A methionine on a surface helix lies at the centre of this site on a polyketide cyclase from Actinomycetes. Around it are leucines, a proline and another methionine, with a lysine at one edge and arginine-bearing strands alongside.

Target sequence: MAAIVSNIEIARPPDEVFAYVTDPSRFAEWQDDVVRAEAAGPPVVGSRFTTTRRIGGVERTMTQEVTESSPPRRWAVHGVDGPIRPNVTINVEPLDDGARSRVTFALDFEGHGLGAALVPMVRGMAAKGAPASYRNLKERLETKTS

Starting minibinder, 87 residues: SEEREKFEKMPYDNLKVNALENMNWLVENYDDEEEAVRKFRSYASRVLLGLKEFGFSEKLIKEVREMLEKTEEKLKKKMKEKKKKQQ

Predicted complex (target, then binder):
């Protein structure tokens, strides 16, 4: 099943965009379904963080692990527990000599056990909800201009 | 609350679309009604068990079960229509 791929352009330099979008402690600021997120340290390869999301009236806490980190260009994480585990890739490309950025999100889901039957539902919900989160991200970063 | 009820309805709407897609795929790829219905029931059972394991409310699970039963009846009708057209 193909990943859900989206991109947006943000009028901020790549290193500012990358630092914000890859900081789990900031996820609740721009992702409407995130209730809380906790990380013990910086988001480098092998580090783990948890997110608690409200999905269909149910709060679920999942653990994710950073699998790639090449600031300010690329970050990837995957879920390590639970019945539905996301795979997320974030790429940040410089535009206008680094004055702006293009951010590409690739999102996919793996089902484990009984969760496999729910993957199509979760993909549909994510596809419908992700554009609003990306617009929130853009708005927040662009209104923080120095 | 109204916000909470709206969030609970989102899974139902997506599952309804998924069930119809599954049904249509079975009609397209199977000629035997009993086998198609058996496969749909297996799919439906896994969806319902998955919802329970994920922690969705019994209200949602009941609504999804009813929707899946209706979709199964649609599957039976479509399979009978397909068989008539093949004769």
């Amino acid at each position: 099943m193909a990943a859900i791929v989206s991109n947006i352009e943000i009028a901020r330099p790549p290193d500012e965009v990358f630092a914000y979008v890859t900081d789990p402690s900031r996820f609740a600021e721009w992702q409407d379904d995130v209730v809380r997120a906790e990380a013990a340290g910086p988001p480098v390869v092998g580090s783990r963080f948890t997110t608690t999301r409200r999905i269909g009236g149910v709060e679920r806490t999942m653990t994710q692990e950073v699998t790639e980190s090449s600031p300010p260009r690329r970050w990837a994480v995957h879920g390590v527990d639970g019945p539905i585990r996301p795979n997320v890739t974030i790429n940040v490309e410089p535009l206008d000599d680094g004055a702006r950025s293009r951010v590409t999100f690739a999102l996919d889901f793996e089902g484990h056990g009984l969760g496999a039957a729910l993957v199509p539902m979760v993909r549909g919900m994510a596809a419908k909800g992700a554009p609003a989160s990306y617009r929130n991200l853009k708005e927040r970063l662009e209104t923080k201009t120095s | 609350s109204e916000e909470r009820e709206k969030f609970e309805k989102m899974p139902y709407d997506n599952l309804k679309v998924n069930a119809l897609e599954n049904m249509n795929w079975l009609v397209e790829n199977y000629d035997d009604e009993e086998e198609a219905v058996r496969k749909f029931r297996s799919y439906a059972s896994r969806v319902l068990l998955g919802l329970k394991e994920f922690g969705f409310s019994e209200k949602l699970i009941k609504e999804v079960r009813e929707m899946l039963e209706k979709t199964e009846e649609k599957l039976k009708k479509k399979m009978k229509e397909k068989k008539k057209k093949q004769q």

The binder's first helix lies against the target's Met121 and Met125, its second helix meets the target's Leu114 and Leu118, and the following loop reaches the target's Ile55 and Val58. All structures here are computed, and each edit's effect is inferred from a model's assessment of the interface rather than measured. Edits always name binder residues and are made on the baseline, the best design so far.

## Variant 1

What happens with Leu51 to Tyr and Phe54 to Val?

The variant is predicted to bind far worse. In the baseline's second helix, Leu51 rests on the target's Leu118, while Phe54 nestles among the target's Ile55, Arg60, Pro83, Ile84 and Leu118. No reliable pose emerges for the variant. Tyrosine may crowd this patch and valine may underfill it, but their effects cannot be separated.

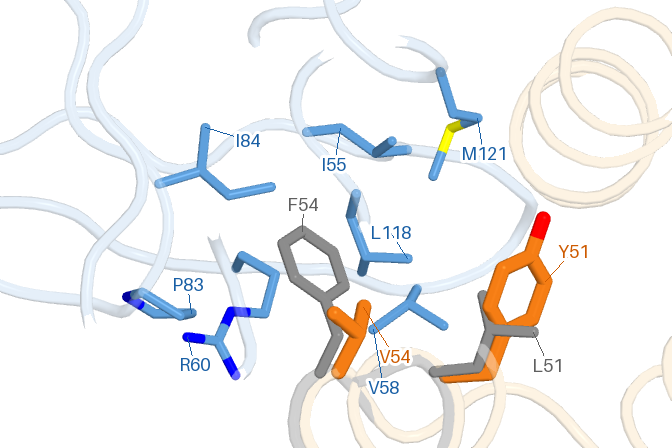
Phe54 to Val and Leu51 to Tyr are laid onto the baseline pose, with old side chains gray, new ones orange, and target residues including Ile55, Pro83 and Leu118 blue. Each close-up shows one of several predicted models, with close polar atoms joined by dashes; the discussion ignores those that don't recur across predictions.

## Variant 2

How does Phe56 to Gln fare?

Predicted affinity is much lower. From the binder's loop, Phe56 contacts the target's Ile55, Gly56, Val58 and Met121. With glutamine, the binder cannot be placed with confidence, suggesting that a polar amide is a poor substitute for a ring on this greasy surface.

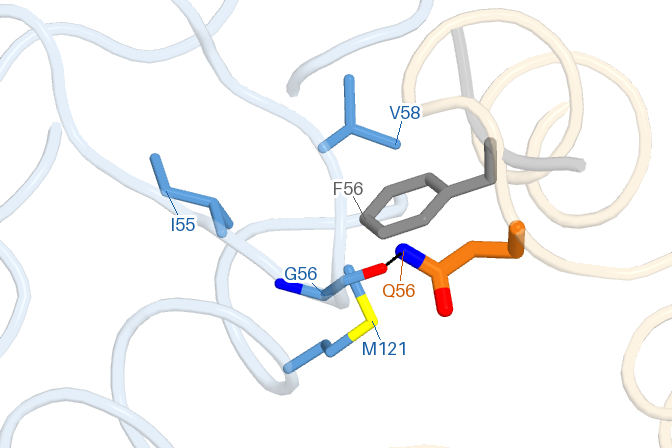
Phe56 to Gln is shown with the target's Ile55, Gly56, Val58 and Met121.

## Variant 3

What follows from Asp13 to Lys and Gly55 to Asn?

This is expected to be a weaker binder. Position 13, in the first helix, has no steady target contact either way. In the loop, Gly55 grazes the target's Val58, and asparagine also brushes the target's Arg60. Neighbouring Phe56 loses the target's Ile55 and Val58, hinting at a loop adjustment, though the cause of the decline is uncertain.

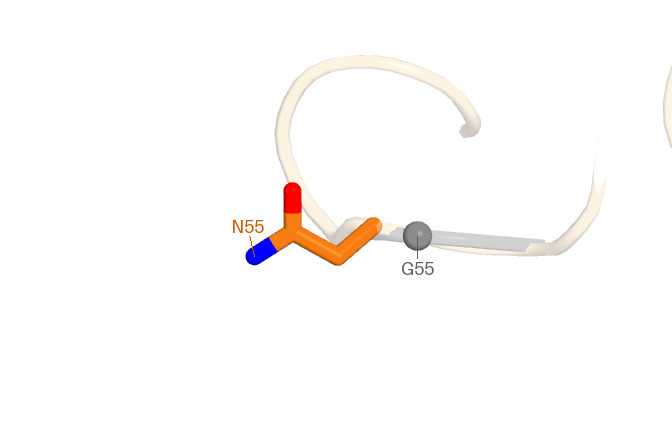
Gly55 to Asn is shown with no target residue near enough to draw.

## Variant 4

What do Pro11 to Lys, Leu15 to Phe and Leu51 to Met do together?

Predicted binding is far worse. In the baseline, Pro11 meets the target's Gly56 and Met125, Leu15 its Met121, and Leu51 its Leu118. Added charge or bulk may disrupt these close contacts, but the variant has no dependable pose to inspect.

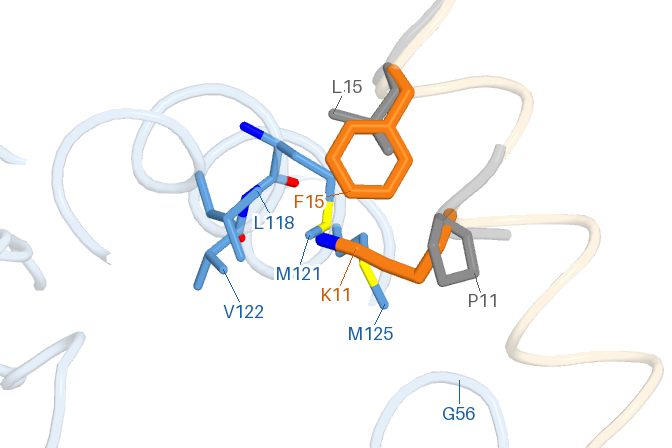
Pro11 to Lys and Leu15 to Phe are overlaid on the baseline pose near the target's Gly56, Met121 and Met125.

## Variant 5

How do Asn14 to Pro and Val47 to Met compare with the baseline?

Predicted affinity is lower. Asn14 lies against the target's Met121, Gly124 and Met125, and proline keeps only the first two. Either residue at 47 just skims the target's Ala117 and Leu118. Proline lacks a backbone amide hydrogen and may strain the first helix, though its effect is not isolated.

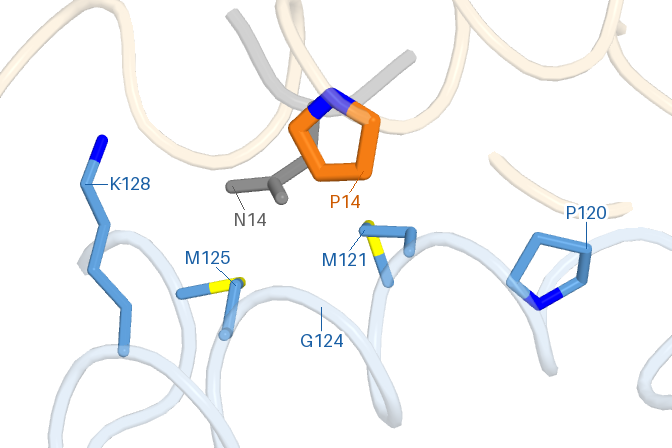
Asn14 to Pro faces the target's Met121, Gly124 and Met125.

## Variant 6

What comes of Phe7 to Asn, Arg46 to Tyr and Gly50 to Tyr?

A much weaker binder is expected. All three original residues make only glancing contact: Phe7 near the target's Gly56, and Arg46 and Gly50 near its Leu114. The variant's placement is unresolved. One possibility is that glycine allows a close approach of the second helix that tyrosine blocks.

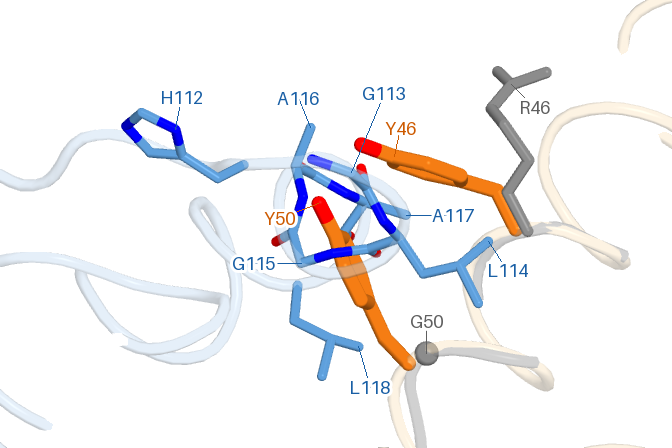
Arg46 to Tyr and Gly50 to Tyr are overlaid on the baseline pose beside the target's Leu114, Ala117 and Leu118.

## Variant 7

What about Asn14 to Asp, Leu49 to Phe and Phe56 to Gln?

The combination is predicted to bind far worse, with no trustworthy pose. Originally, Asn14 and Phe56 both touch the target's Met121, and Leu49 its Leu114. Gln56 causes a large drop alone, so it could explain this one, which says little about the other edits.

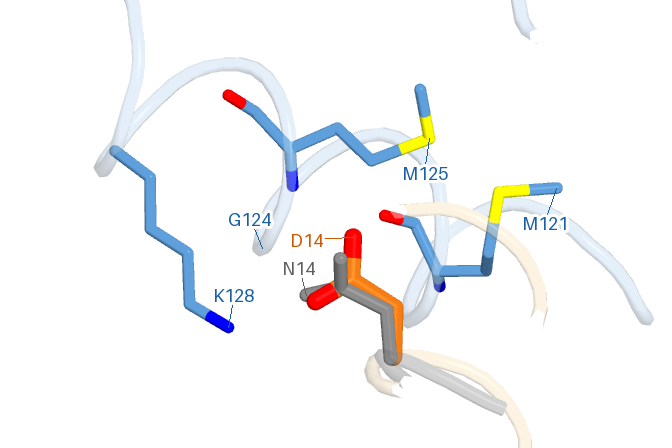
Asn14 to Asp is overlaid on the baseline pose near the target's Met121, Met125 and Lys128.

## Variant 8

What is the effect of Asn14 to Glu?

The variant is predicted to bind better. Glutamate keeps asparagine's contacts with the target's Met121 and Gly124, gives up its Met125, and forms a salt bridge with its Lys128. The longer, negatively charged side chain plausibly helps by reaching that lysine, even as the binder's Phe56 loses the target's Ile55. Glu14 joins the baseline.

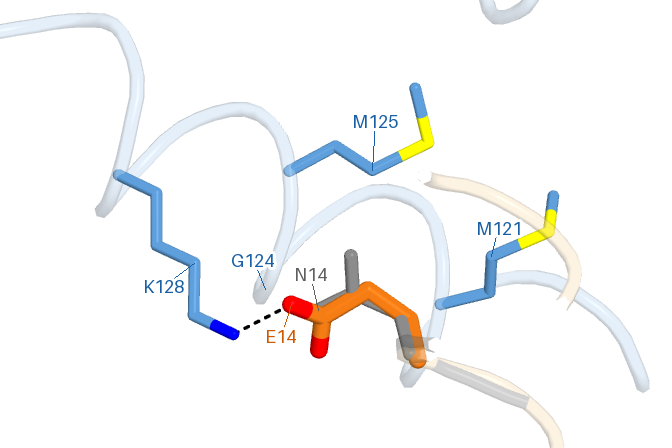
Asn14 to Glu is shown with the target's Met121, Gly124, Met125 and Lys128.

## Variant 9

How do Glu14 to Ser, Gly50 to Leu and Leu68 to Tyr fare?

Predicted affinity falls sharply, and the pose becomes uncertain. Serine cannot replace Glu14's salt bridge, and leucine at 50 may crowd the target's Leu114 and Leu118. Leu68, in the third helix, has no lasting target contact, so any effect there is probably indirect.

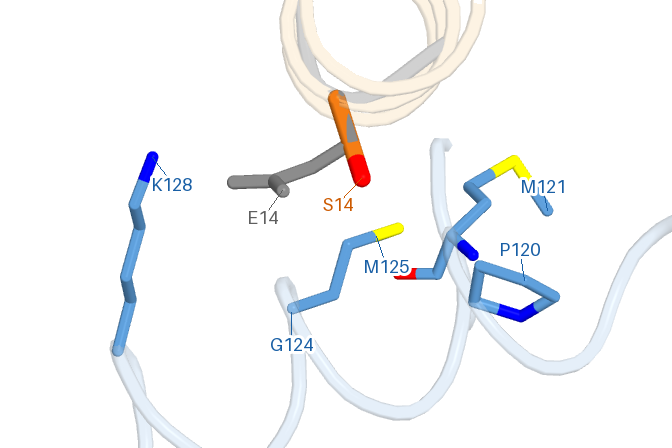
Glu14 to Ser is overlaid on the baseline pose by the target's Met121, Gly124 and Lys128.

## Variant 10

What results from Met10 to Leu, Leu15 to Ile and Phe56 to Pro?

This is expected to be a far weaker binder, and it has no convincing pose. In the baseline, Met10 touches the target's Met125, while Leu15 and Phe56 share its Met121. Losing the loop's ring is a likely contributor, given variant 2, although the reshaped helix side chains may also matter.

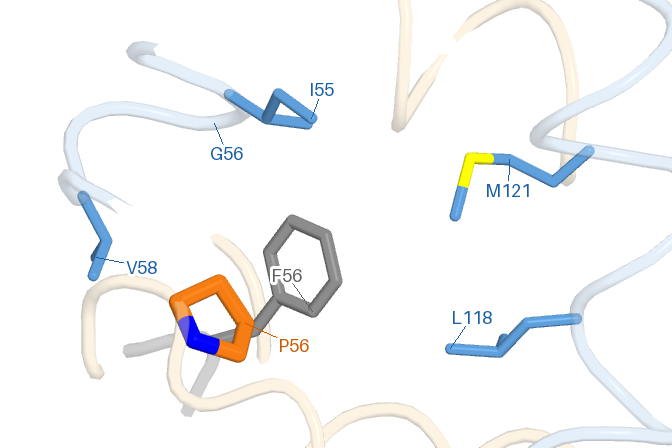
Phe56 to Pro appears beside the target's Gly56, Val58 and Met121.

## Variant 11

What happens with Phe7 to Leu, Glu8 to Arg and Leu15 to Pro?

The design is predicted to bind much worse. Phe7 and Glu8 only brush the target's Gly56 and Gly57, whereas Leu15 sits on its Met121. Proline could both remove that packing and bend the first helix, but no reliable pose is available to confirm it.

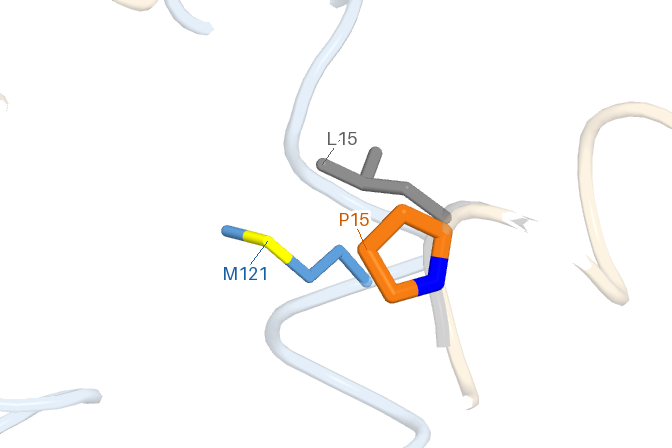
Leu15 to Pro is overlaid on the baseline pose next to the target's Met121.

## Variant 12

What does Met10 to Trp do?

Predicted affinity is lower. Methionine rests on the target's Met125, and tryptophan keeps that contact while extending to its Lys128. The contacts do not explain the decline, but they show that touching more of the target need not help.

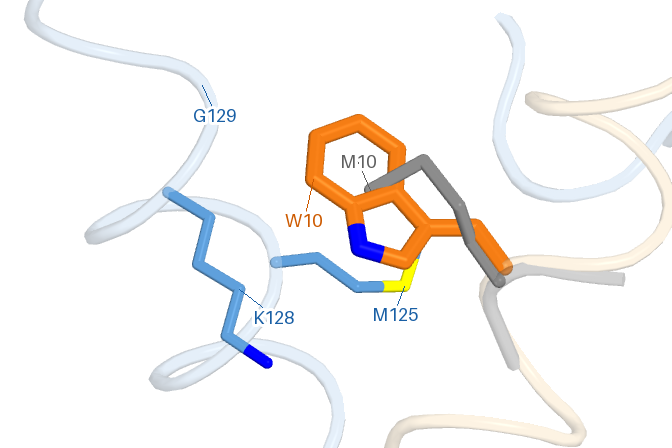
Met10 to Trp is shown with the target's Met125, Lys128 and Gly129.

## Variant 13

How do Phe7 to Tyr and Glu14 to His compare with the baseline?

Predicted affinity is about the same. Tyr7 settles against the target's Arg54 and Gly57, where phenylalanine made only light contact. His14 loses the salt bridge but holds the target's Met121 and Gly124 and adds its Met125. A gain may offset a loss, or both edits may be neutral. Neither is kept.

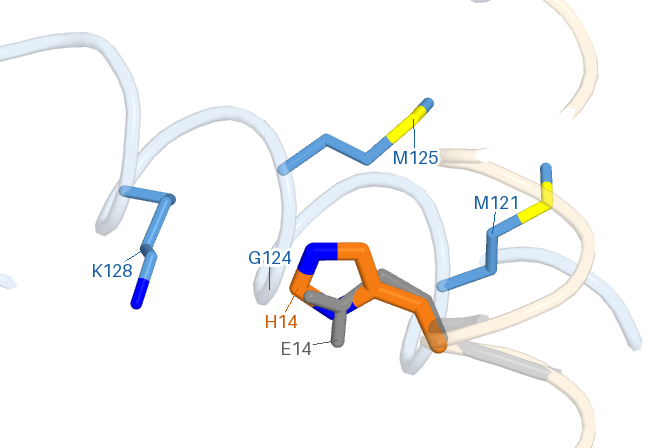
Glu14 to His faces the target's Met121, Gly124, Met125 and Lys128.

## Variant 14

What is the effect of Glu53 to Ala?

The variant is expected to bind about as well as the baseline. Both side chains lean on the target's Leu114 from the second helix, suggesting that the carboxylate adds little. The binder's Phe56 regains the target's Ile55 without evident benefit, and Glu53 stays.

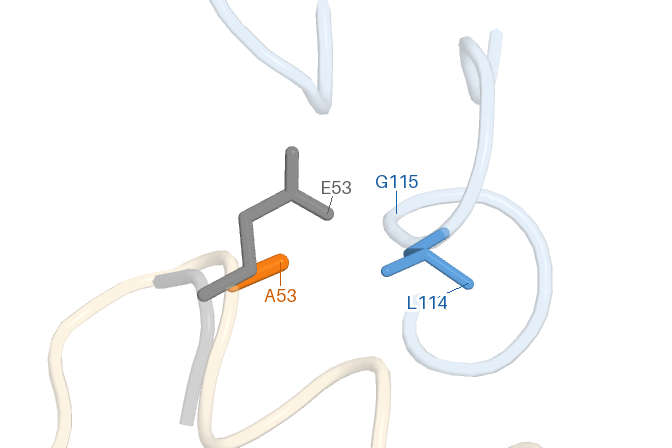
Glu53 to Ala appears beside the target's Leu114 and Gly115.

## Variant 15

What follows from Phe7 to Tyr and Met10 to Tyr?

Predicted binding is essentially unchanged. Tyr7 lies against the target's Arg54 and Gly56, and Tyr10 keeps the target's Met125 while adding its Lys128. The pair seems tolerated, but the extra contact brings no net advantage and the baseline stands.

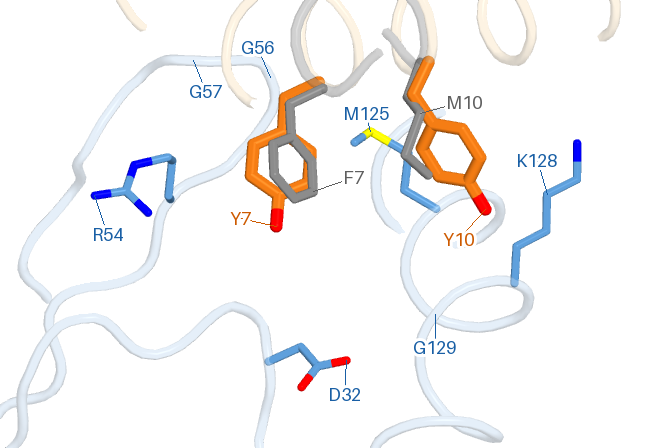
Phe7 to Tyr and Met10 to Tyr are shown with the target's Arg54, Gly56, Met125 and Lys128.

## Variant 16

What about Glu8 to Asn, Glu14 to Gln and Gly50 to Leu?

Predicted affinity is far lower, and no clear pose emerges. Glu8 scarcely meets the target, while glutamine at 14 removes the charge paired with the target's Lys128. Every variant that enlarges Gly50 fares badly, which suggests crowding near the target's Leu114 and Leu118, although other edits always accompany it.

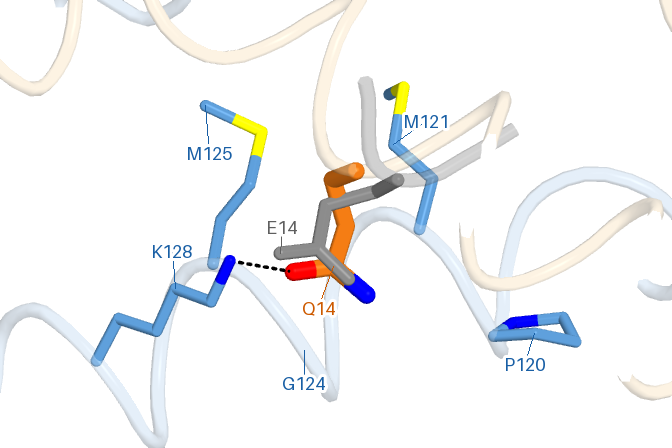
Glu14 to Gln faces the target's Met121, Gly124 and Lys128.

## Variant 17

What do Pro11 to Ala, Glu14 to His and Phe54 to Met do together?

They are expected to make a much weaker binder. The pose shifts: Ala11 meets the target's Met121 instead of its Gly56 and Met125, and His14 lacks the salt bridge. Met54 keeps the target's Pro83 and Leu118 and gains its Leu114, but loses its Ile55, Val58 and Ile84. The binder's Leu15 and Asn18 also leave the target helix. The loss appears widely spread, with no single edit isolated.

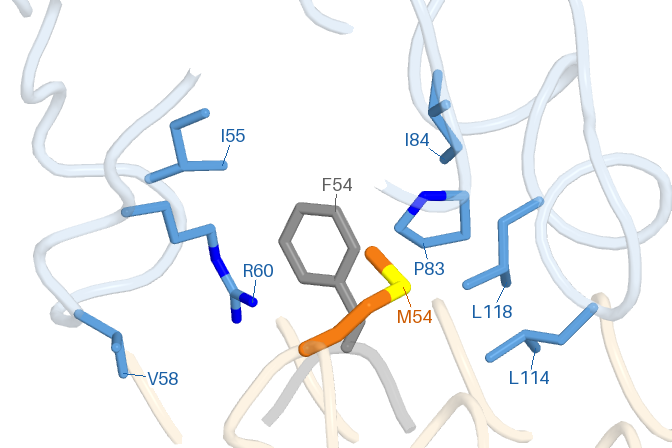
Phe54 to Met is shown among the target's Ile55, Arg60, Pro83, Leu114 and Leu118.

## Variant 18

How do Pro11 to Ala and Asn22 to Leu fare?

This is expected to be a stronger binder. Ala11 again trades the target's Gly56 and Met125 for its Met121, while position 22 has no steady contact before or after. The binder's Glu3 gains a salt bridge with the target's Arg54, and Phe7 takes up the target's Ile55 as Phe54 releases it and the target's Arg60. Both new residues favor helices and may let the first helix seat better. Both enter the baseline.

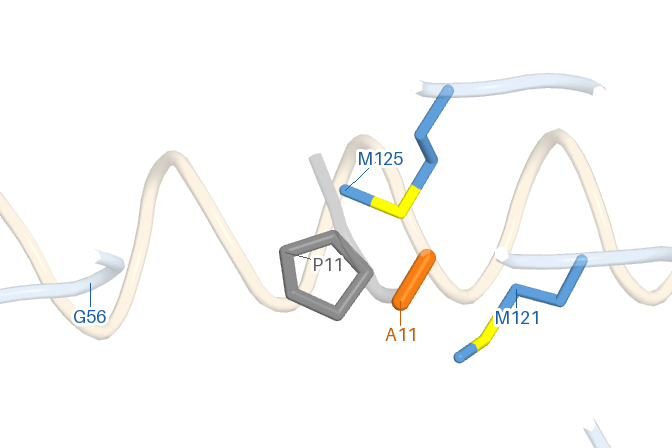
Pro11 to Ala appears with the target's Gly56, Met121 and Met125.

## Variant 19

What comes of Val17 to Ile, Gly55 to Asn and Lys83 to Ala?

Predicted affinity is higher. Ile17, in the first helix, just reaches the target's Lys128, whereas valine had no steady contact. Binder positions 55 and 83 hold no lasting contact either way, so the contacts leave the gain largely unexplained. Asn55 also appears in variant 3, a reminder not to judge one edit by its group. All three are kept.

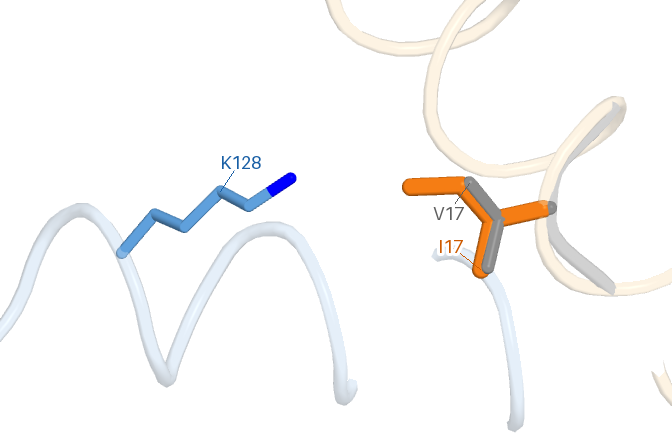
Val17 to Ile is shown near the target's Lys128.

## What the predictions favor

Variant 19 is the best design overall and is predicted to bind far better than the start. It carries Ala11, Glu14, Ile17, Leu22, Asn55 and Ala83.

Final sequence: SEEREKFEKMAYDELKINALELMNWLVENYDDEEEAVRKFRSYASRVLLGLKEFNFSEKLIKEVREMLEKTEEKLKKKMKEKAKKQQ

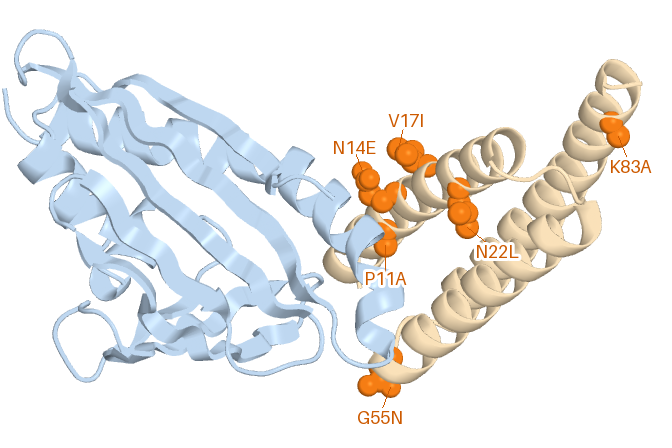
The final complex shows the target in pale blue and the binder in pale orange, with side chains that differ from the start as orange spheres.

The predictions favor a nonpolar binder face over the target's methionines and leucines. Phe7 and Met10 cover the target's Met125, Ala11 and Leu15 its Met121, and Leu49, Leu51 and Phe54 the patch around its Leu114 and Leu118. They also favor keeping Phe56: replacing it alone with glutamine is very costly in the starting design, although it is not among the final design's main contacts.

Around that face, the modelled interface pairs acidic side chains with the target's positive charges: Glu14 with its Lys128, and Glu3 with its Arg54. The binder's Asn18 adds a hydrogen bond to the backbone of the target's Met121. Only Glu14 is isolated as a gain, while position 53 accepts alanine.

The predictions argue against tryptophan at binder position 10 and glutamine at 56. Less certainly, because the edits come in groups, they discourage proline at 14 or 15, bulk at Gly50, and replacing Leu51 or Phe54.